Recognition of MliC by a helical minibinder

An exposed methionine, next in sequence to a glutamate, marked the binding site on MliC, the membrane-bound lysozyme inhibitor of c-type lysozyme from Parasphingopyxis. A 68-residue minibinder was edited against this site, with each round building on the best design so far, called the reference. All structures and binding effects described here were predicted by computation, and none was measured.

Target sequence: MRSMAIATTFLALGACSGGSTTDTAEPDTAGPGTDIVAPETHEAIPQAFQGRWDFTEDTCADPGSEMRLDIEADRISYYESSATPETITQTGPGALTVDHRFSGEGEEWTETLAYSLSEDGERLTVTSPDGSMSVRMRCPA

Starting binder sequence: PPLPAAELAARLLAALARLRAKGGPLSREERREFIRLMNAFMQEAFDSYPEDEYYDIFMEAYRFLMNN

In silico complex, binder last:
Amino acid sequence: MRSMAIATTFLALGACSGGSTTDTAEPDTAGPGTDIVAPETHEAIPQAFQGRWDFTEDTCADPGSEMRLDIEADRISYYESSATPETITQTGPGALTVDHRFSGEGEEWTETLAYSLSEDGERLTVTSPDGSMSVRMRCPA
Amino acid sequence: PPLPAAELAARLLAALARLRAKGGPLSREERREFIRLMNAFMQEAFDSYPEDEYYDIFMEAYRFLMNN
Repeated sequence: MRSMAIATTFLALGACSGGSTTDTAEPDTAGPGTDIVAPETHEAIPQAFQGRWDFTEDTCADPGSEMRLDIEADRISYYESSATPETITQTGPGALTVDHRFSGEGEEWTETLAYSLSEDGERLTVTSPDGSMSVRMRCPA
Repeated sequence: PPLPAAELAARLLAALARLRAKGGPLSREERREFIRLMNAFMQEAFDSYPEDEYYDIFMEAYRFLMNN
């Protein structure tokens, strides 16, 4: 039988070192190897999300589009507001959760938005905290 | 639950007609609400409404927005 006593011995050693550091950290590993999924943080928005996004080919071609979304490594720009990403967390393939510091119309605010790419990388869905969504196509370069 | 794309289309076209009849430049609040309605329509129409129809409806609203 597999020895399950190894985990208990390790905890006993931790108790001898003075200050306690035990947060309710429970091992949830189901087998040998790394954890199944750990959210990855980024210092910049990944390149796959970057570019100009708009709703149609015609709105993409309009330099004055009020529906445009421009995503750069360190800036997200809407028509009347822009944001600096403060925390960028990869939540899955082609999926990010971003904490934004928005600025626009003399105001500043924060908001967490989710970004999702289609498998071909040509469509971007933005989901707000209330569950509302917008879908845009990638504009040609 | 989200409204069906056809209901959102009707609401978008009704809002467009109302704002045209009112005339004048859109207020900030009117612009925000109109854009919110355009977004909601596109979200529901993208995969469920005939493409030639939602394209024309969206572009009519877009041209109104850009000219006001």

In the starting design, the first reference, target M67 was surrounded by I35 and M38 of binder helix 2 and F58 and Y62 of helix 3. Early in helix 2, R28 and R31 formed salt bridges with target E105 and E66, respectively, while farther along, Q43 and F46 lay against the target's strands. Helix 3 also covered target F55, T56, D58 and T59.

1. For M66Q, in helix 3, the model expected binding to hold. The methionine had rested against target S65 and E66. Glutamine kept those contacts and added hydrogen bonds to the backbone of target G64 and E66, while binder N39 settled against target F55. An amide must give up water to make such bonds, which may explain why they brought no clear gain. The edit was not kept.

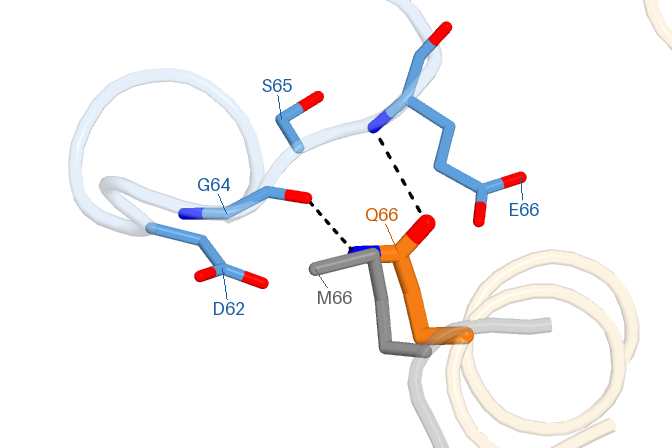
M66Q near target D62, G64, S65 and E66, with the old side chain in gray, the new one in orange and target residues in blue. Only one of the repeated predictions is pictured each time, with dashes for its possible hydrogen bonds; a bond that most other predictions lack is treated as absent in the text.

2. The N39A/F46H/Y54F variant's predicted grip on the target was tighter than before. In helix 2, position 39 only grazed the target with either side chain, and the smaller, more polar H46 kept the contact with target V135 but lost that with R123. Position 54, in helix 3, had no lasting contact before or after. The contacts did not explain the gain, and no single edit could be credited. All three entered the reference.

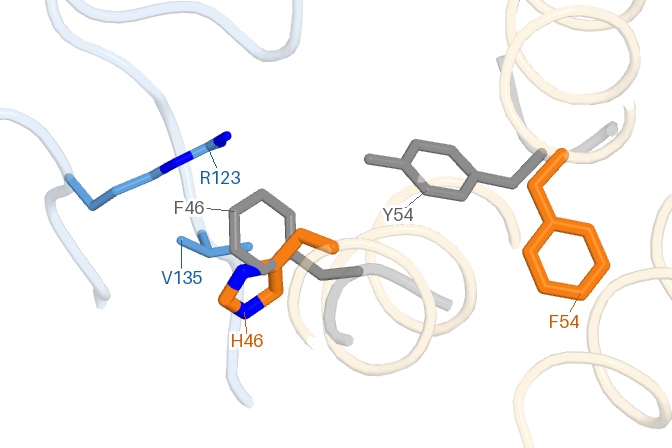
F46H and Y54F, shown with target R123 and V135.

3. The A39S/Y62F/M66S variant's modelled engagement with the target faded sharply, and it could not be placed reliably. In the reference, A39 had skimmed the surface, M66 had touched target E66, and Y62 had lain against target T59 and M67 while hydrogen-bonding to D62. Losing the tyrosine hydroxyl was a plausible cause, though the two serines, which favor helices less than the residues they replaced, may have contributed. The reference stood.

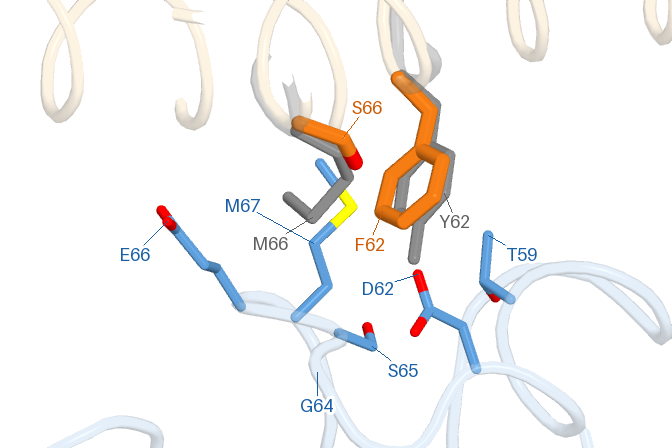
Y62F and M66S laid onto the earlier design's pose, with target T59, D62, G64, S65, E66 and M67.

4. The E44Q variant showed reduced predicted binding to the target. Neither side chain at this helix 2 position made steady contact with MliC, so the interface offered no explanation. The glutamate's charge may have helped stabilize the binder itself. E44 was retained.

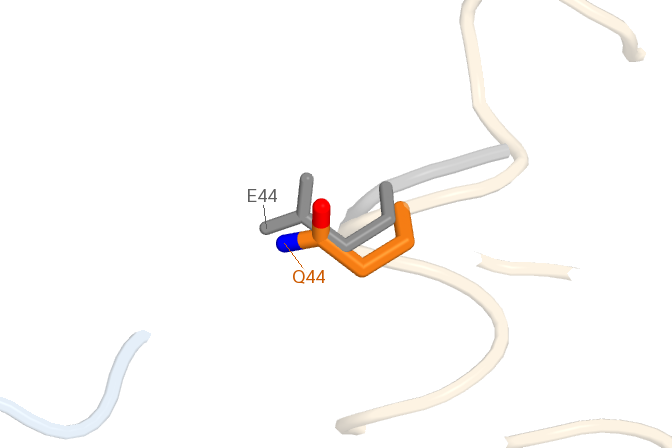
E44Q, with no target residue close enough to be drawn.

5. Predicted affinity after A39P/Q43L/M66K was greatly reduced, and no dependable complex emerged. Proline lacks the backbone NH that a helix needs and may have distorted helix 2 where it faced the target. The other edits removed Q43, which had touched target M133 and hydrogen-bonded to the V135 backbone, and M66, which had met target E66. Their effects could not be separated, and none was kept.

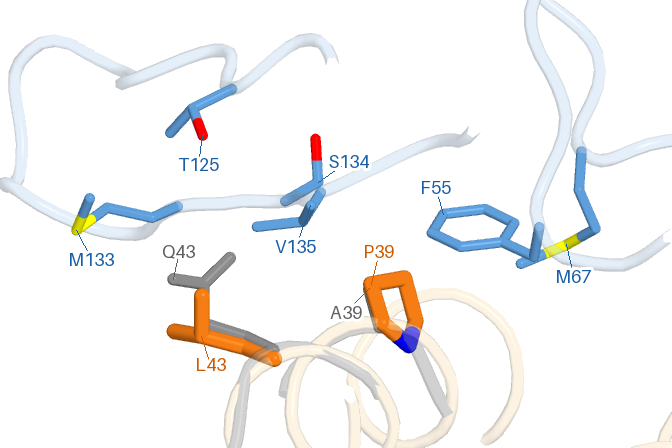
Q43L and A39P, with target F55, M67, T125, M133, S134 and V135.

6. For Q43R, the model expected binding to fall steeply. Glutamine had fitted against the target strand at M133 and V135, whereas the arginine variant had no well-defined placement. A long, charged side chain was probably hard to accommodate beside these nonpolar residues. The reference was unchanged.

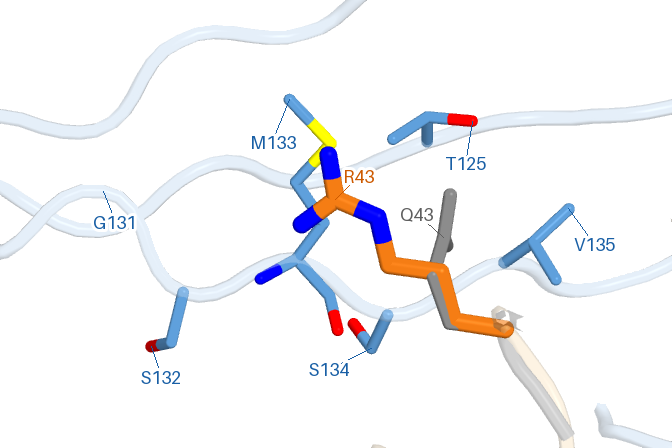
Q43R laid onto the earlier design's pose, with target T125, G131, S132, M133, S134 and V135.

7. The Q43V variant's computed grip was tighter than the reference's. Valine gave up the hydrogen bond to the backbone of target V135 but nestled against S134 as well as M133. A compact nonpolar group apparently suited this strand better than a flexible amide, even at the price of a polar bond. Q43V was carried forward.

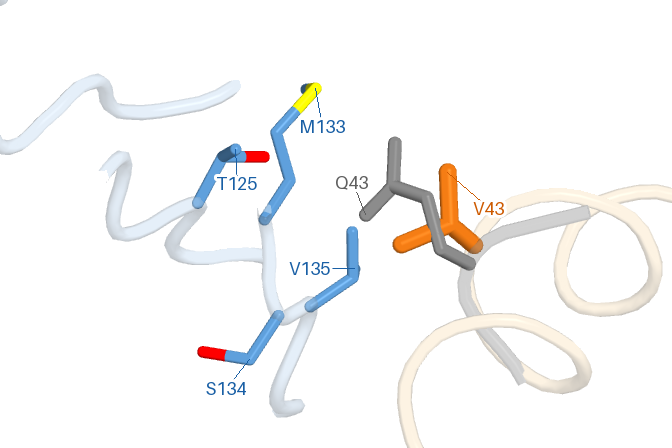
Q43V beside target T125, M133, S134 and V135.

8. The R31W variant's engagement with the target was predicted to fade severely. In helix 2, R31 had formed a salt bridge with target E66, and with tryptophan there the binder's position became uncertain. The lost charge pair, the bulky ring or both could have been responsible. R31 stayed.

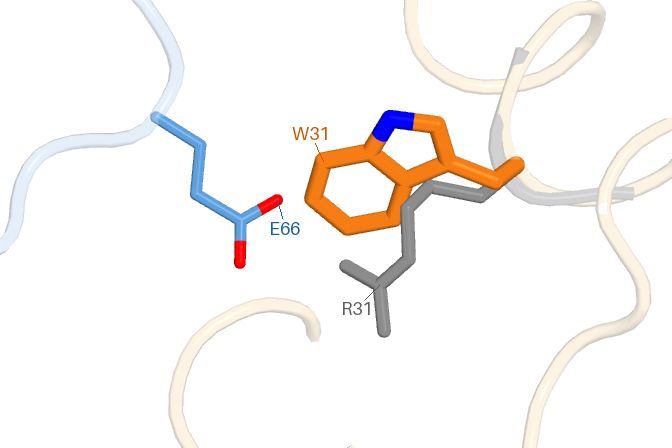
R31W laid onto the earlier design's pose, with target E66.

9. The Y55K variant showed reduced binding in the model. The helix 3 tyrosine had leaned on target T56 and hydrogen-bonded to D58. Lysine merely brushed target E57 and D58, and binder Y49 also lost its contact with target T56. A complementary charge seemed a poor substitute for a well-seated ring, and the edit was dropped.

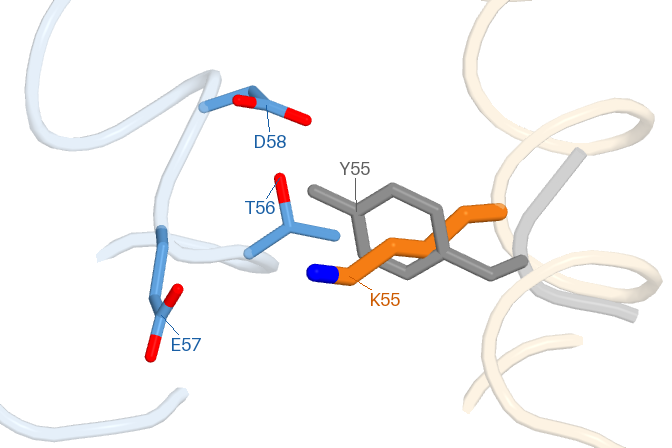
Y55K beside target T56, E57 and D58.

10. Predicted affinity after I35R was greatly improved. Isoleucine at this helix 2 position had contacted only target M67. Arginine lay along target M67 and E66 and formed salt bridges with E66 and E80, while binder R28 gained packing against target E105. Arginine probably suited this boundary because its hydrocarbon stem could cover the methionine while its charged tip reached the acids. The variant became the reference.

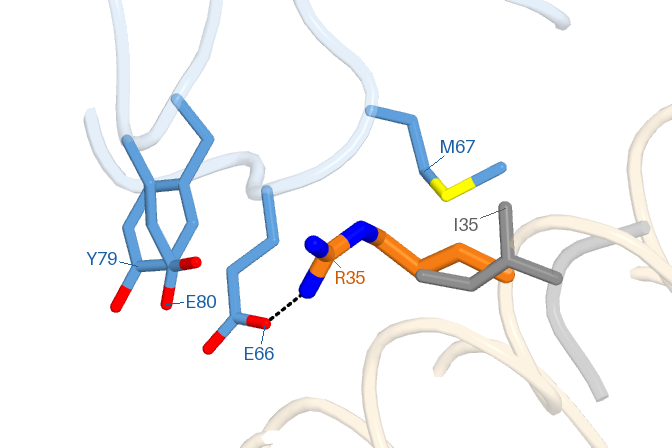
I35R among target E66, M67, Y79 and E80.

11. For A6P, the model expected binding to stay about the same. Position 6, in helix 1, had no persistent target contact with either residue. Proline is often tolerated near the start of a helix, which may have applied here. The edit was not adopted.

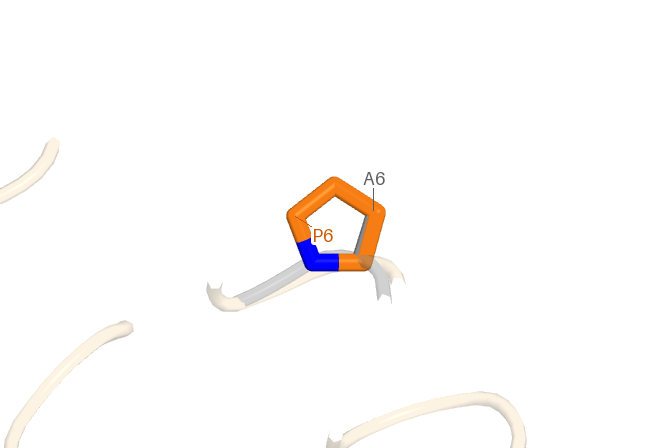
A6P, with no target residue near enough to be shown.

12. The R35I/V43M/H46F variant's predicted grip was much looser than before. Restoring I35 removed the salt bridges to target E66 and E80 and left only a glancing contact with M67. Binder R28 and M66 also lost packing against target E105 and G64, respectively. At the strands, M43 reached target T125, M133 and V135, and F46 regained target R123. Given round 10, losing R35 probably mattered most, although the edits were not separated here. The reference stood.

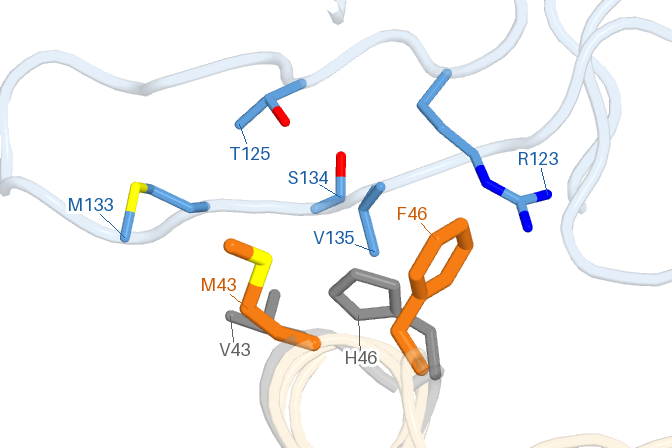
V43M and H46F, with target R123, T125, M133, S134 and V135.

13. The M42W/V43N/D47V variant's modelled engagement remained about steady. In helix 2, M42 had rested on target F55; tryptophan kept that contact, hydrogen-bonded to the F55 backbone and extended to T56. N43 touched target V135 in place of M133 and S134, and binder loop position 47 stayed clear of the interface. A gain at 42 may have offset a loss at 43, or each edit may have mattered little. None was carried forward.

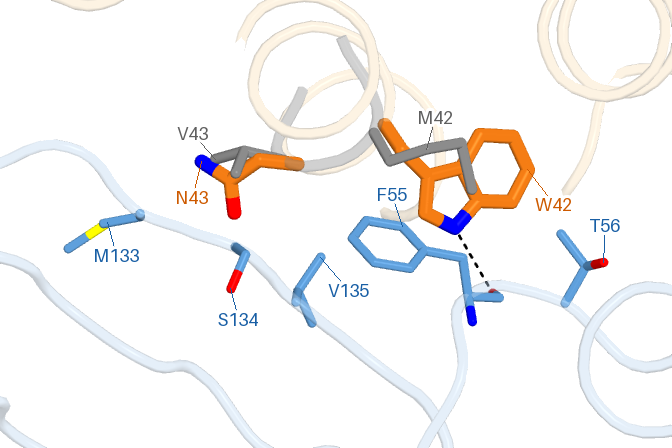
M42W and V43N, with target F55, T56, M133, S134 and V135.

14. The Y62K variant showed greatly reduced predicted binding, and the binder adopted a different pose. Tyrosine had fitted among target T59, D62, S65 and M67, with a hydrogen bond to D62. Lysine instead paired with target E105 and lay against W109. The shift suggested that the tyrosine anchored the original arrangement, and Y62 was retained.

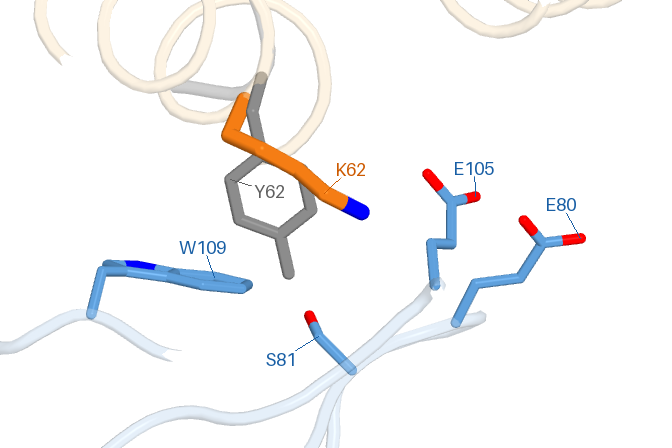
Y62K, with the old binder laid onto the new pose, near target E80, S81, E105 and W109.

15. Computed affinity after M42L/H46K/L65V was much reduced. L42 still met target F55 and added V135, and K46 kept the histidine's contact with target V135. In helix 3, the shorter V65 lost the leucine's packing on target E66 and scarcely reached M67. These modest changes did not readily explain so large a drop, though valine's poor helix propensity may have played a part. All three edits were discarded.

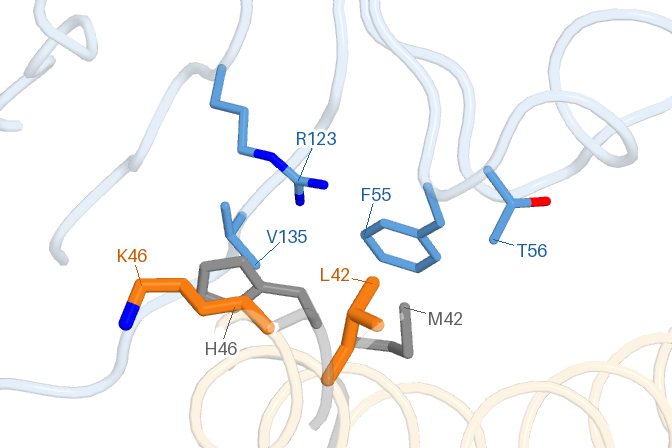
M42L and H46K, with target F55, T56, R123 and V135.

16. For V43D, the model expected binding to fall a long way. Aspartate still touched target M133 but lost the valine's contact with S134. Pressing a carboxylate against a nonpolar side chain, with no salt bridge to repay the loss of water, was probably costly. V43 remained.

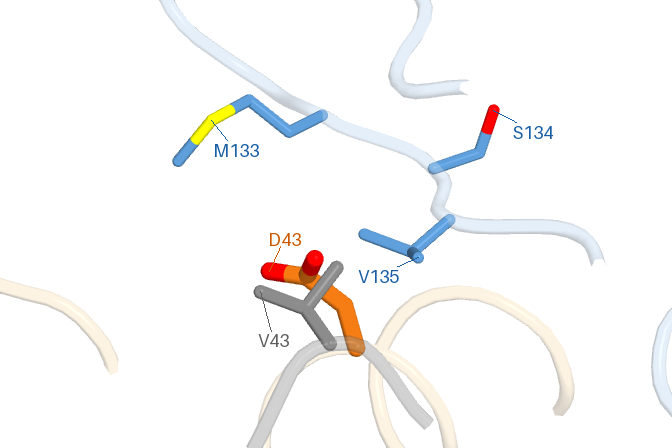
V43D beside target M133, S134 and V135.

The best design overall came from round 10 and carried I35R/N39A/Q43V/F46H/Y54F. It was predicted to bind far better than the starting design, with a confidently modelled interface.

Final binder sequence: PPLPAAELAARLLAALARLRAKGGPLSREERREFRRLMAAFMVEAHDSYPEDEFYDIFMEAYRFLMNN

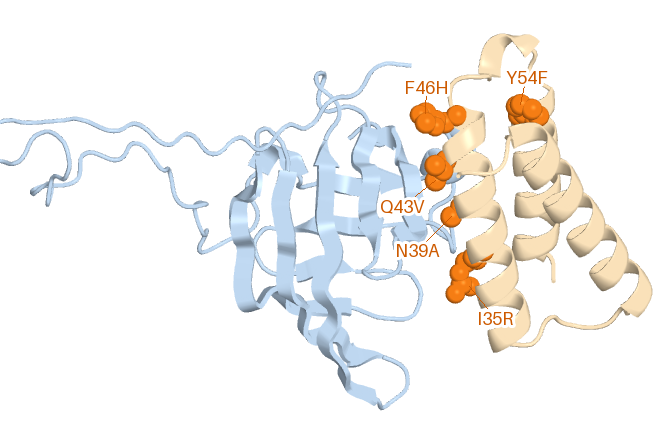
The final complex, with the target in pale blue, the binder in pale orange and side chains that differ from the start as orange spheres.

The predictions favored a binder that met the target's acidic loops with arginines from helix 2: R28 for target E105, R31 for target E66, and R35 for target E66 and E80. Beside these, binder M38, M42 and F58 provided nonpolar cover for target M67 and F55. On helix 3, the favored residues at 55 and 62 were tyrosines, which combined ring packing with hydrogen bonds to target D58 and D62. Binder position 43, facing the target strand at M133, fared best with a compact nonpolar valine.

The predictions disfavored a charge of either sign at binder position 43, lysine in place of Y55 or Y62, tryptophan at 31 and glutamine at 44. Proline within helix 2 was also suspect, though never tried alone. Nearby acids were not reason enough to add positive charge, which was favored where the side chain could form salt bridges while preserving the existing packing.